Q: The target is a DUF3243 domain-containing protein from Bacillota: MPEFSEVFRQQLTVLADKVRTMENLGMSNEGIAGVVTEVGDWLAREAEPRSAEQRLLKEMWQHASNQEQAQIATALIKLADRTVGRGVAK

The starting antibody Fv, numbered sequentially along each chain, is: VH: QVQLQQPGAELVMPGASVKLSCKASGYTFTSYGMHWVKQRPGEGLEWIGEINPGIGNTNDNQKFKGKATLTVDKSSSTAYMQLSSLTSEDSAVYYCARGKPFNSGVHGIDYWGQGTSVTVSS VL: DIQMTQSPSSLSASLGGKVTITCKASQDINNFLAWYQHKPGKGPRLLIHYTSKLGPGIPSRFSGSGSGRDYSFSISNLEPVDIATYYCLQNNDGSTFGAGTKLELK

The two are predicted to dock like this:
């Protein structure tokens, strides 16, 4: 299996931490709005993407409808949780 | 403080073109989308389109294809809309308004200009 | 294109009362719906975004709800400053305004 770059893994860790409280709301309107906000802010924060994975996501985001952005954000958070949650089993 | 400055009025001849300006200040111009909205006298609001000032791509209402062209000048933080082949149907107030290109529609269009009144006289 | 049907086109209501305005979309818009207040001579003002989230500085007497194709907006405890035209806006894909609702106080 291909592995993510170390920079991208760190970026996923930060995203997962930021949305942790929103996940308690589930996929309610509040939860989805929060997740979309954090992913959008992350993609906008730096003029130059710091990883190839971030660059791809930024391109997808800039050409996506609002519905598509919500779907991208939701899927990305599931990936982030899986990626960082593997080591958190206590 | 966020401001979107628009000229108050434009008087133009039928068949001509006009280029409406929207000067932004108080925020990073390239980080937010810019929307344009039309309102004819006694009528409702009508969305014309949106431009991403950072990369220059647009999302346009098909109804205004060939009528309205959206551009930006990043160096002056100014958005433009050119209206071509003007007729009386184009007499309206035109608003520019700020959206967020990286945050989906969950944040809405949050700041609006005061509008430019375009009058196409015969 | 997504069509928005806003009802009613006009309302007359008493000071201190409550009004409700509805918008129906031609297809699912996935909660991407906002409500705007528009007064003559001014730019529109964002009241509610993403179905139910209040805009900045908007008092809680404004509220929104809905899902799928069907959305509602309410103003409670009506004040004279609420005389305006109100619009819904879908922004699921592109954007489409409803036709508007003029609110007058009796």
């Amino acid at each position: 299996m291909p592995e993510f770059s170390e920079v991208f893994r760190q970026q996923l860790t930060v995203l997962a931490d930021k949305v942790r409280t929103m996940e308690n709301l589930g996929m309610s309107n509040e939860g989805i709005a929060g997740v979309v906000t954090e992913v959008g802010d992350w993609l906008a924060r730096e003029a130059e993407p710091r990883s190839a994975e971030q660059r791809l996501l930024k391109e997808m985001w800039q050409h996506a409808s609002n519905q598509e952005q919500a779907q991208i954000a939701t899927a990305l958070i599931k990936l982030a949780d899986r990626t960082v949650g593997r080591g958190v089993a206590k | 403080q966020v401001q979107l400055q628009q000229p108050g009025a434009e008087l133009v001849m039928p068949g001509a073109s006009v280029k409406l300006s929207c000067k932004a200040s108080g925020y990073t111009f390239t980080s937010y989308g810019m929307h344009w909205v039309k309102q004819r006298p006694g009528e409702g609001l009508e969305w014309i389109g949106e431009i991403n000032p950072g990369i220059g791509n647009t999302n346009d209402n098909q109804k205004f294809k060939g009528k309205a062209t959206l551009t930006v000048d990043k160096s002056s933080s100014t958005a433009y809309m050119q209206l071509s082949s003007l007729t009386s149907e184009d007499s309206a107030v035109y608003y520019c308004a700020r959206g967020k290109p990286f945050n989906s529609g969950v944040h809405g269009i949050d700041y609006w200009g005061q509008g430019t009144s375009v009058t196409v006289s015969s | 294109d997504i069509q928005m049907t806003q009802s009613p086109s006009s309302l007359s209501a008493s000071l201190g009362g409550k009004v409700t305005i509805t918008c129906k979309a031609s297809q699912d818009i996935n909660n991407f719906l906002a409500w705007y207040q528009h007064k003559p001579g001014k730019g529109p003002r964002l009241l509610i975004h993403y179905t139910s989230k209040l805009g900045p500085g908007i008092p809680s007497r404004f509220s929104g709800s809905g899902s799928g194709r069907d959305y509602s907006f309410s103003i409670s405890n009506l004040e004279p400053v609420d005389i305006a035209t109100y619009y819904c806006l879908q922004n699921n894909d592109g954007s489409t305004f409803g036709a508007g609702t003029k609110l007058e106080l009796k």

A: All structures and binding outcomes here are computed, and none has been measured.

Q: Claim: tyrosine in place of heavy Asn57 makes a better binder. Agree or disagree?

A: Disagree; predicted binding is about equal. Tyrosine rests against the target's His63, which asparagine only grazes, but light Asp93 loses contact with target Ser65. The starting design remains the template, the best design so far, on which each mutant is built.

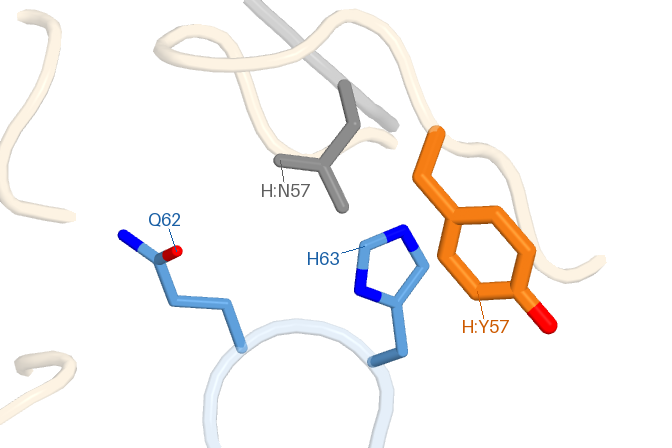
Tyrosine (orange) in place of heavy Asn57 (gray), with target Gln62 and His63 (blue). Only one of the repeated predictions is pictured each time, with dashes for its possible hydrogen bonds; the discussion ignores those that don't recur across predictions.

Q: Is the binder stickier with tyrosine in place of heavy Asn57, glutamate in place of heavy Phe102, serine in place of heavy Asn103 and isoleucine in place of heavy Val106?

A: Yes, it is predicted to be stickier, and this mutant becomes the template. Heavy Glu102 trades the ring's broad packing, including target Leu43, Ala44 and Trp61, for a hydrogen bond to target Gln62. Heavy Ser103 bonds backbone to backbone with target Asp41, replacing asparagine's side-chain bond. Heavy Ile106 keeps valine's contacts with target Ala33 and Val36, heavy Tyr57 meets target His63, and heavy Lys100 gains hydrogen bonds to target Asn66 and Gln69. No single substitution can take the credit.

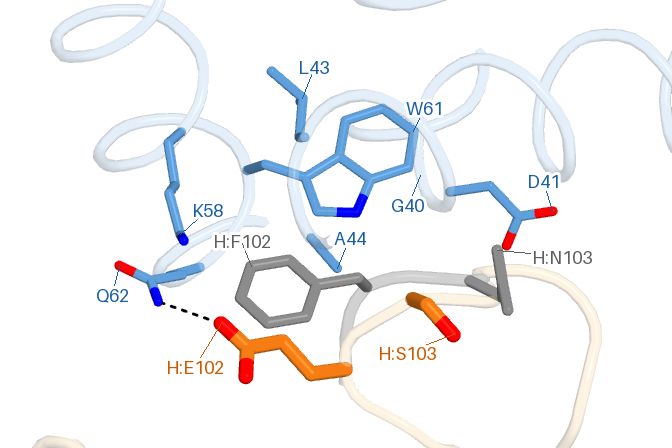
Glutamate and serine in place of heavy Phe102 and Asn103, with target Asp41, Ala44, Trp61 and Gln62.

Q: Are glycines in place of heavy Glu102 and light Asn31 expected to increase affinity?

A: No; a large decrease is expected. Without side chains, these positions lose their hydrogen bonds to target Gln62 and Asn29, respectively. Heavy Lys100 also lets go of target Gln69.

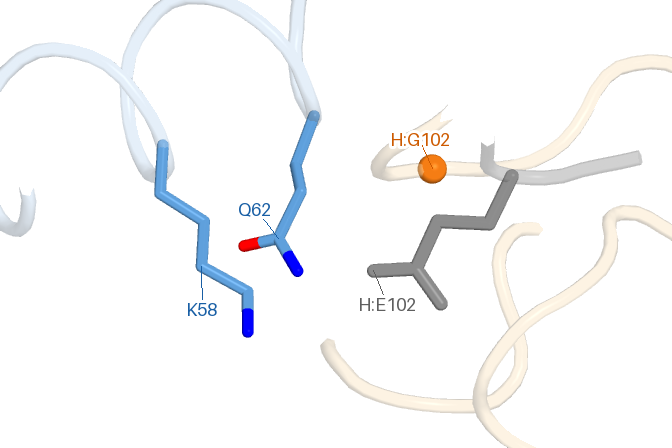
Glycine in place of heavy Glu102, with target Lys58 and Gln62.

Q: True or false: binding suffers with glycine in place of heavy Ile55, plus leucine, methionine and glycine in place of light Phe32, Tyr50 and Ser52.

A: True; much of the predicted binding is lost. In the template, heavy Ile55 lies against target Gln62, light Phe32 against target Asn66, and light Tyr50 against target Asn29 and Ala33, while light Ser52 has no consistent partner. The mutant cannot be placed reliably on the target, so lost packing is only a plausible cause.

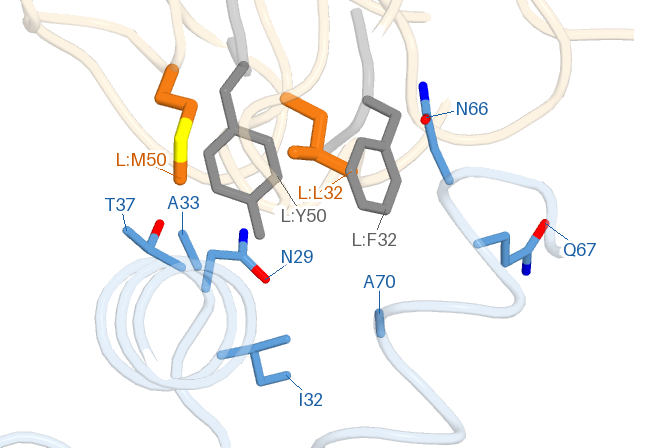
Methionine and leucine in place of light Tyr50 and Phe32, with target Asn29, Ala33, Asn66 and Ala70.

Q: Does proline in place of heavy Gly105 enhance binding?

A: Yes, it enhances predicted binding and joins the template. Glycine skims target Val36, Asn66 and Gln69, whereas proline nestles against them and bonds to Asn66 through its backbone. Heavy Glu102 gains packing on target Ala44 and a backbone bond to target Trp61, although heavy Ser103 loses its backbone bond to target Asp41. The ring probably fills space and stiffens the loop.

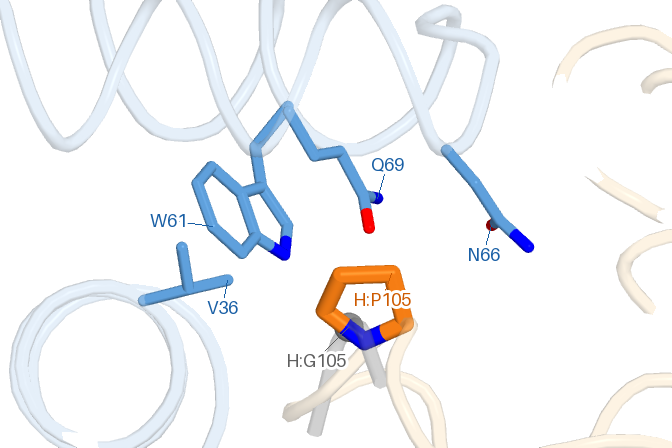
Proline in place of heavy Gly105, with target Val36, Trp61, Asn66 and Gln69.

Q: Claim: threonines in place of heavy Lys100 and light Phe32 improve on the template. Agree or disagree?

A: Disagree; predicted binding is far worse. Threonine is probably too short to reproduce lysine's hydrogen bonds to target Asn66 and Gln69, or phenylalanine's coverage of target Asn66 and Ala70. No dependable arrangement of the complex emerges to confirm this.

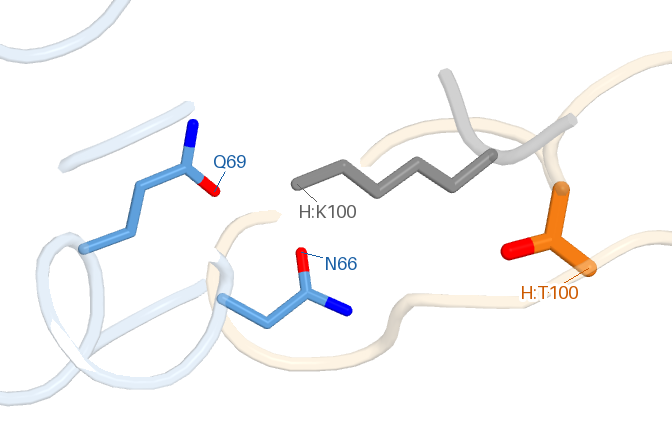
Threonine in place of heavy Lys100, laid onto the template's pose, with target Asn66 and Gln69.

Q: Do tyrosine in place of light Asn31 and leucine in place of light Phe32 make the binder stickier?

A: No, it is modelled as far less sticky. Tyrosine still touches target Asn29 but lacks asparagine's hydrogen bond, and leucine keeps target Asn66 but loses Ala70. Heavy Lys100 and Pro105 also stop bonding to target Asn66. A new bond from light Tyr50 to the backbone of target Asn29 apparently cannot compensate.

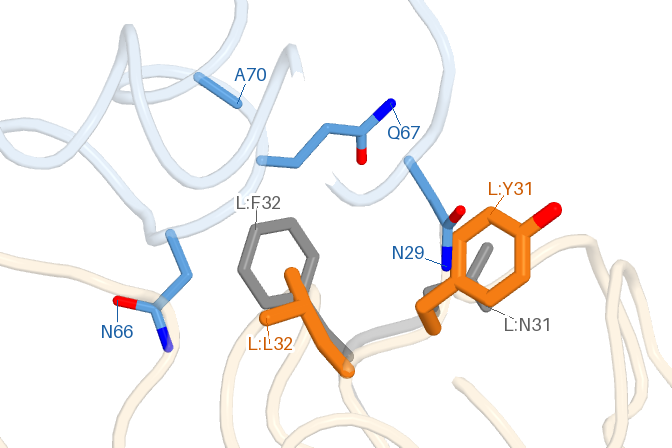
Leucine and tyrosine in place of light Phe32 and Asn31, with target Asn29, Asn66 and Ala70.

Q: Is aspartate in place of light Asn92 expected to increase affinity?

A: No; a large decrease is expected. The side-chain hydrogen bond to target Gln67 and the backbone bond to target Asn66 disappear. So do light Asn31's bond to target Asn29 and light Asp93's contact with target Ser65. Aspartate has asparagine's shape but is charged and lacks its donor group, which suggests that the amide matters.

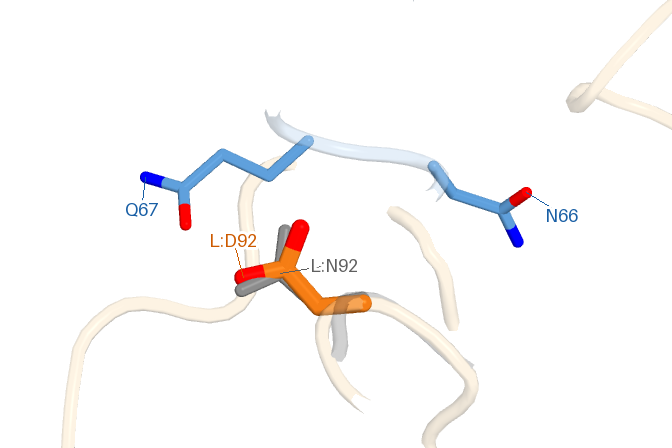
Aspartate in place of light Asn92, with target Asn66 and Gln67.

Q: True or false: tyrosine in place of light Phe32 costs some binding.

A: True, predicted binding drops. The ring stays on target Asn66 but leaves Ala70, while light Tyr50 gains a bond to the backbone of target Asn29. Leucine here also loses target Ala70, so that small nonpolar patch may suit phenylalanine best.

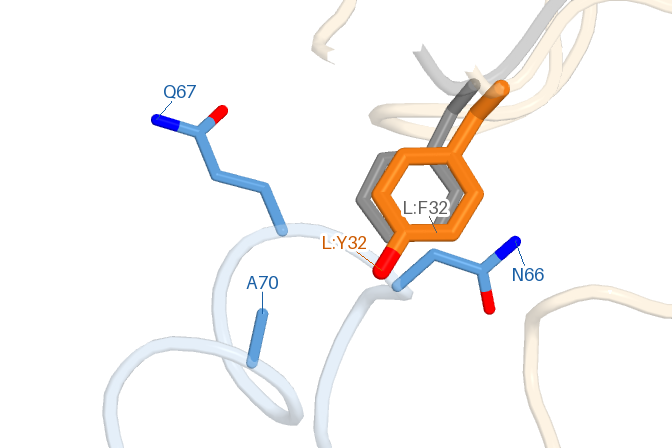
Tyrosine in place of light Phe32, with target Asn66, Gln67 and Ala70.

Q: Do asparagine in place of heavy Tyr57 and glycine in place of heavy Ser103 enhance binding?

A: No, they reduce computed binding. Packing on target His63 fades, and heavy Glu102 loses its backbone bond to target Trp61. Serine and glycine both only brush the target around Asp41, so any effect of glycine may come from loosening the loop.

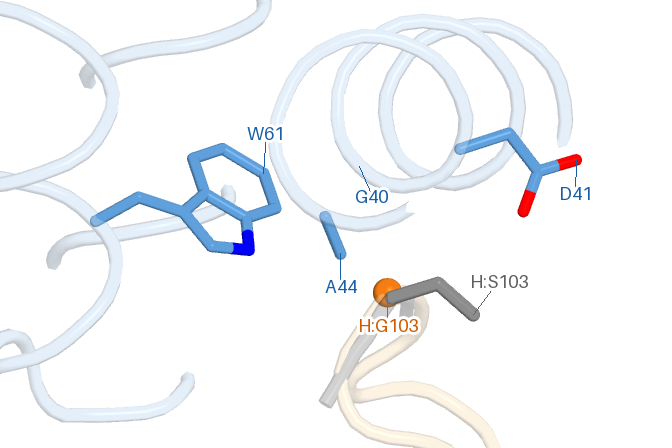
Glycine in place of heavy Ser103, with target Gly40, Asp41, Ala44 and Trp61.

Q: Claim: aspartates in place of heavy Tyr57 and Glu102, with arginine in place of light Asn30 and phenylalanine in place of light Tyr50, beat the template. Agree or disagree?

A: Disagree; predicted binding is worse. New hydrogen bonds link heavy Asp57 to target His63, light Arg30 to target Gln67, and light Ser52 and the light Phe50 backbone to target Asn29. However, the shorter heavy Asp102 loses target Gln62 and Ala44, and light Asn92 loses its backbone bond to target Asn66. The contacts alone do not explain why the losses prevail.

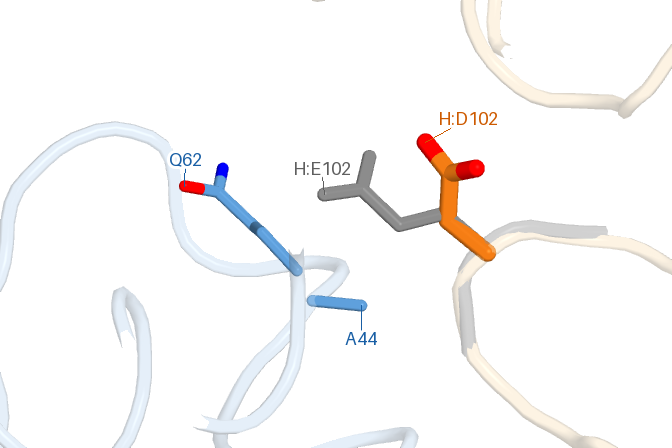
Aspartate in place of heavy Glu102, with target Ala44 and Gln62.

Q: Do isoleucine in place of heavy Tyr57 and aspartate in place of heavy Ser103 make the binder stickier?

A: No, it is predicted to be much less sticky. Isoleucine preserves contact with target His63, but aspartate brings a negative charge against target Asp41, where serine is neutral. Repulsion is a likely contributor, and light Asn92 also loses its backbone bond to target Asn66.

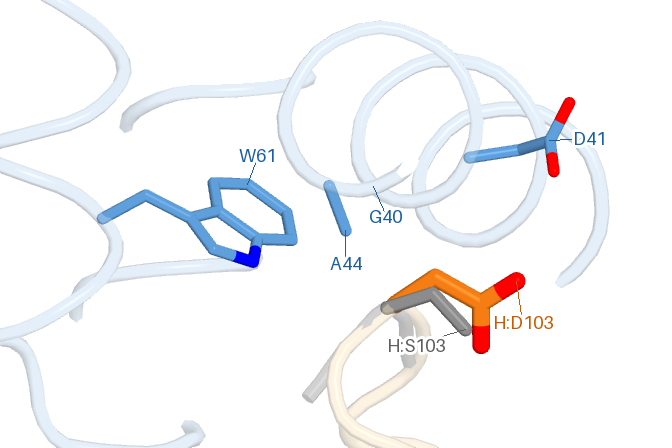
Aspartate in place of heavy Ser103, with target Gly40, Asp41, Ala44 and Trp61.

Q: Is affinity expected to rise with glutamine and tyrosine in place of heavy Lys100 and Pro105, plus glutamine and glutamate in place of light Asn31 and Asn92?

A: No; a steep fall is expected. The replaced residues together supply hydrogen bonds to target Asn29, Asn66, Gln67 and Gln69. The mutant's placement is too uncertain to show which survive or which substitution does the harm.

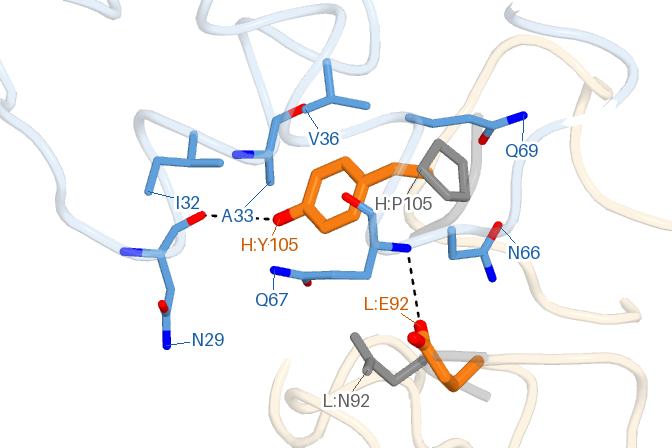
Tyrosine in place of heavy Pro105 and glutamate in place of light Asn92, with target Val36, Asn66, Gln67 and Gln69.

Q: True or false: phenylalanine in place of heavy Tyr57 with glutamate in place of heavy Pro105 costs binding.

A: True, and the predicted loss is large. Phenylalanine still meets target His63, but glutamate gives up proline's contacts with target Val36, Asn66 and Gln69 and merely grazes Thr37. Heavy Ser104 loses its bond to that threonine too. A flexible, charged residue seems ill suited to proline's partly nonpolar niche.

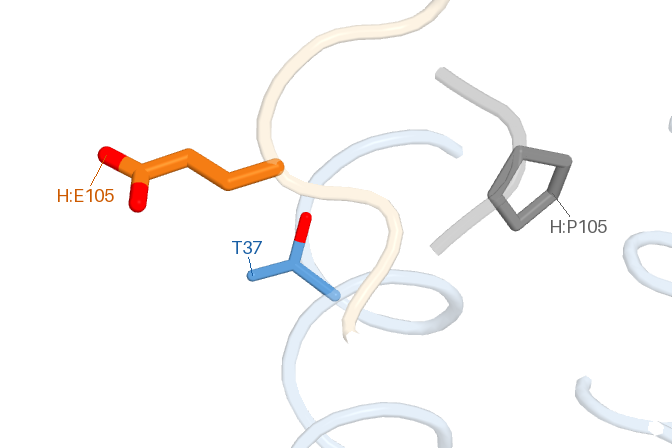
Glutamate in place of heavy Pro105, with target Thr37 and the template laid onto the mutant's pose.

Q: Do tyrosines in place of heavy His107 and light Lys53 enhance binding?

A: Yes, predicted binding improves, and both enter the template. Neither old residue holds a consistent contact, nor does heavy Tyr107, and light Tyr53 only skims target Glu30 and Ala33. Heavy Ser103 now settles against target Asp41, but the contacts do not clearly explain the gain.

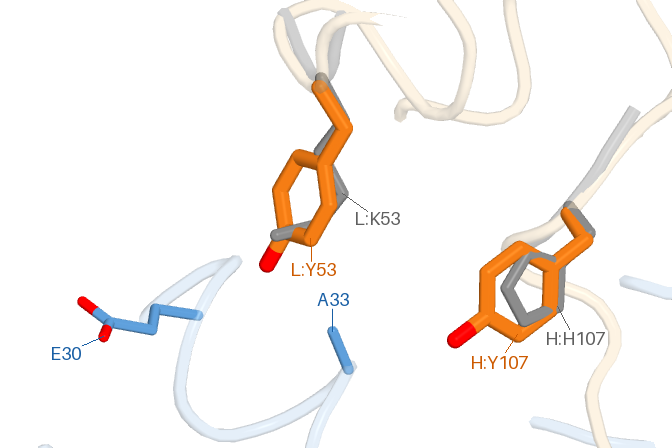
Tyrosines in place of light Lys53 and heavy His107, with target Glu30 and Ala33.

Q: Claim: serine in place of heavy Pro105 and glutamine in place of light Tyr50 make a better binder. Agree or disagree?

A: Disagree; modelled binding is far worse. Serine loses target Val36 and hardly reaches Asn66 and Gln69, while glutamine retains only glancing contact with target Asn29 and Ala33. Both rings probably provide packing that these polar replacements cannot.

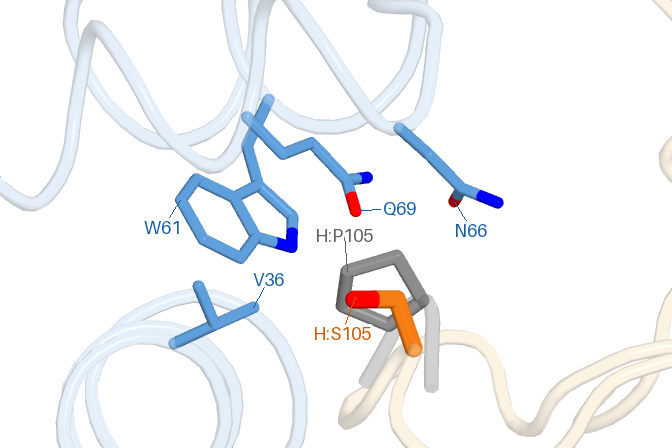
Serine in place of heavy Pro105, with target Val36, Trp61, Asn66 and Gln69.

Q: Does leucine in place of light Asn92 make the binder stickier?

A: No, it is predicted to be less sticky. Leucine keeps the packing and backbone bond with target Gln67 but, like aspartate, loses the side-chain bond there and the backbone bond to target Asn66. This again points to the amide. Heavy Glu102 also loses its bond to target Gln62.

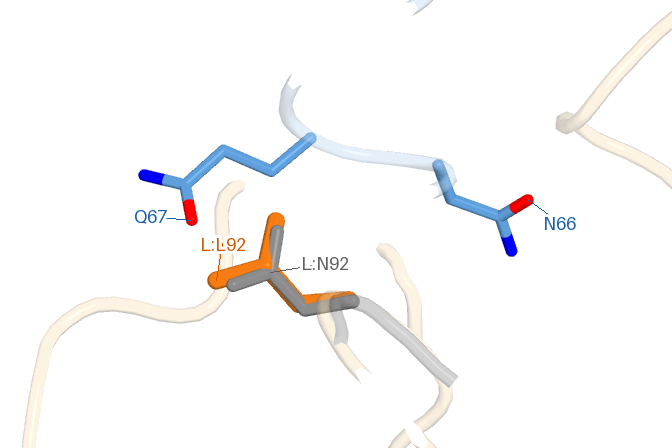
Leucine in place of light Asn92, with target Asn66 and Gln67.

Q: Which design is best overall?

A: The template carrying heavy Tyr57, Glu102, Ser103, Pro105, Ile106 and Tyr107 with light Tyr53. It has a confidently modelled interface and is predicted to bind far better than the start. Its sequence is: VH: QVQLQQPGAELVMPGASVKLSCKASGYTFTSYGMHWVKQRPGEGLEWIGEINPGIGYTNDNQKFKGKATLTVDKSSSTAYMQLSSLTSEDSAVYYCARGKPESSPIYGIDYWGQGTSVTVSS VL: DIQMTQSPSSLSASLGGKVTITCKASQDINNFLAWYQHKPGKGPRLLIHYTSYLGPGIPSRFSGSGSGRDYSFSISNLEPVDIATYYCLQNNDGSTFGAGTKLELK

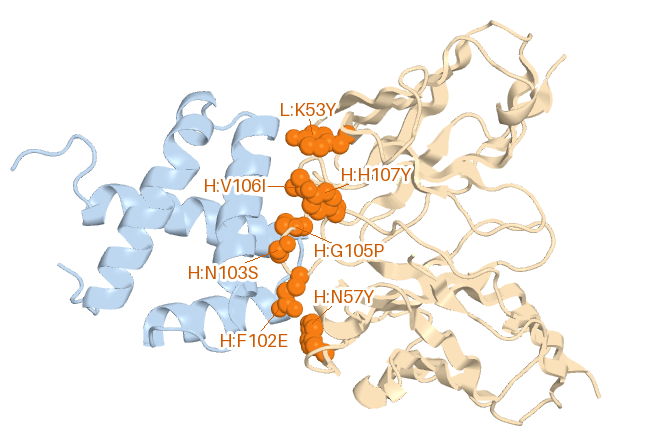
The final complex, with the target pale blue, the binder pale orange and the substituted side chains as orange spheres.

Q: What does this target want from a binder?

A: The predictions favor close packing and hydrogen bonds around target Asn66. On the heavy chain, that means proline at 105 against target Val36, Asn66 and Gln69, and a long donor, Lys100, reaching the latter two. They also favor heavy Glu102, long enough to reach target Gln62, and small, neutral heavy Ser103 beside target Asp41. Of these, only proline's benefit is isolated by a single substitution.

On the light chain, they favor Asn92's amide at target Gln67 and Phe32's plain ring over target Asn66 and Ala70. Combined substitutions suggest keeping light Asn31's amide and Tyr50's ring near target Asn29. The tyrosines at heavy 107 and light 53 are favored as a pair, for unclear reasons.

The predictions argue against acidic residues at light 92 and probably heavy 103 and 105, against shortening heavy Lys100 or Glu102, and against giving up the rings of heavy Pro105 and light Phe32.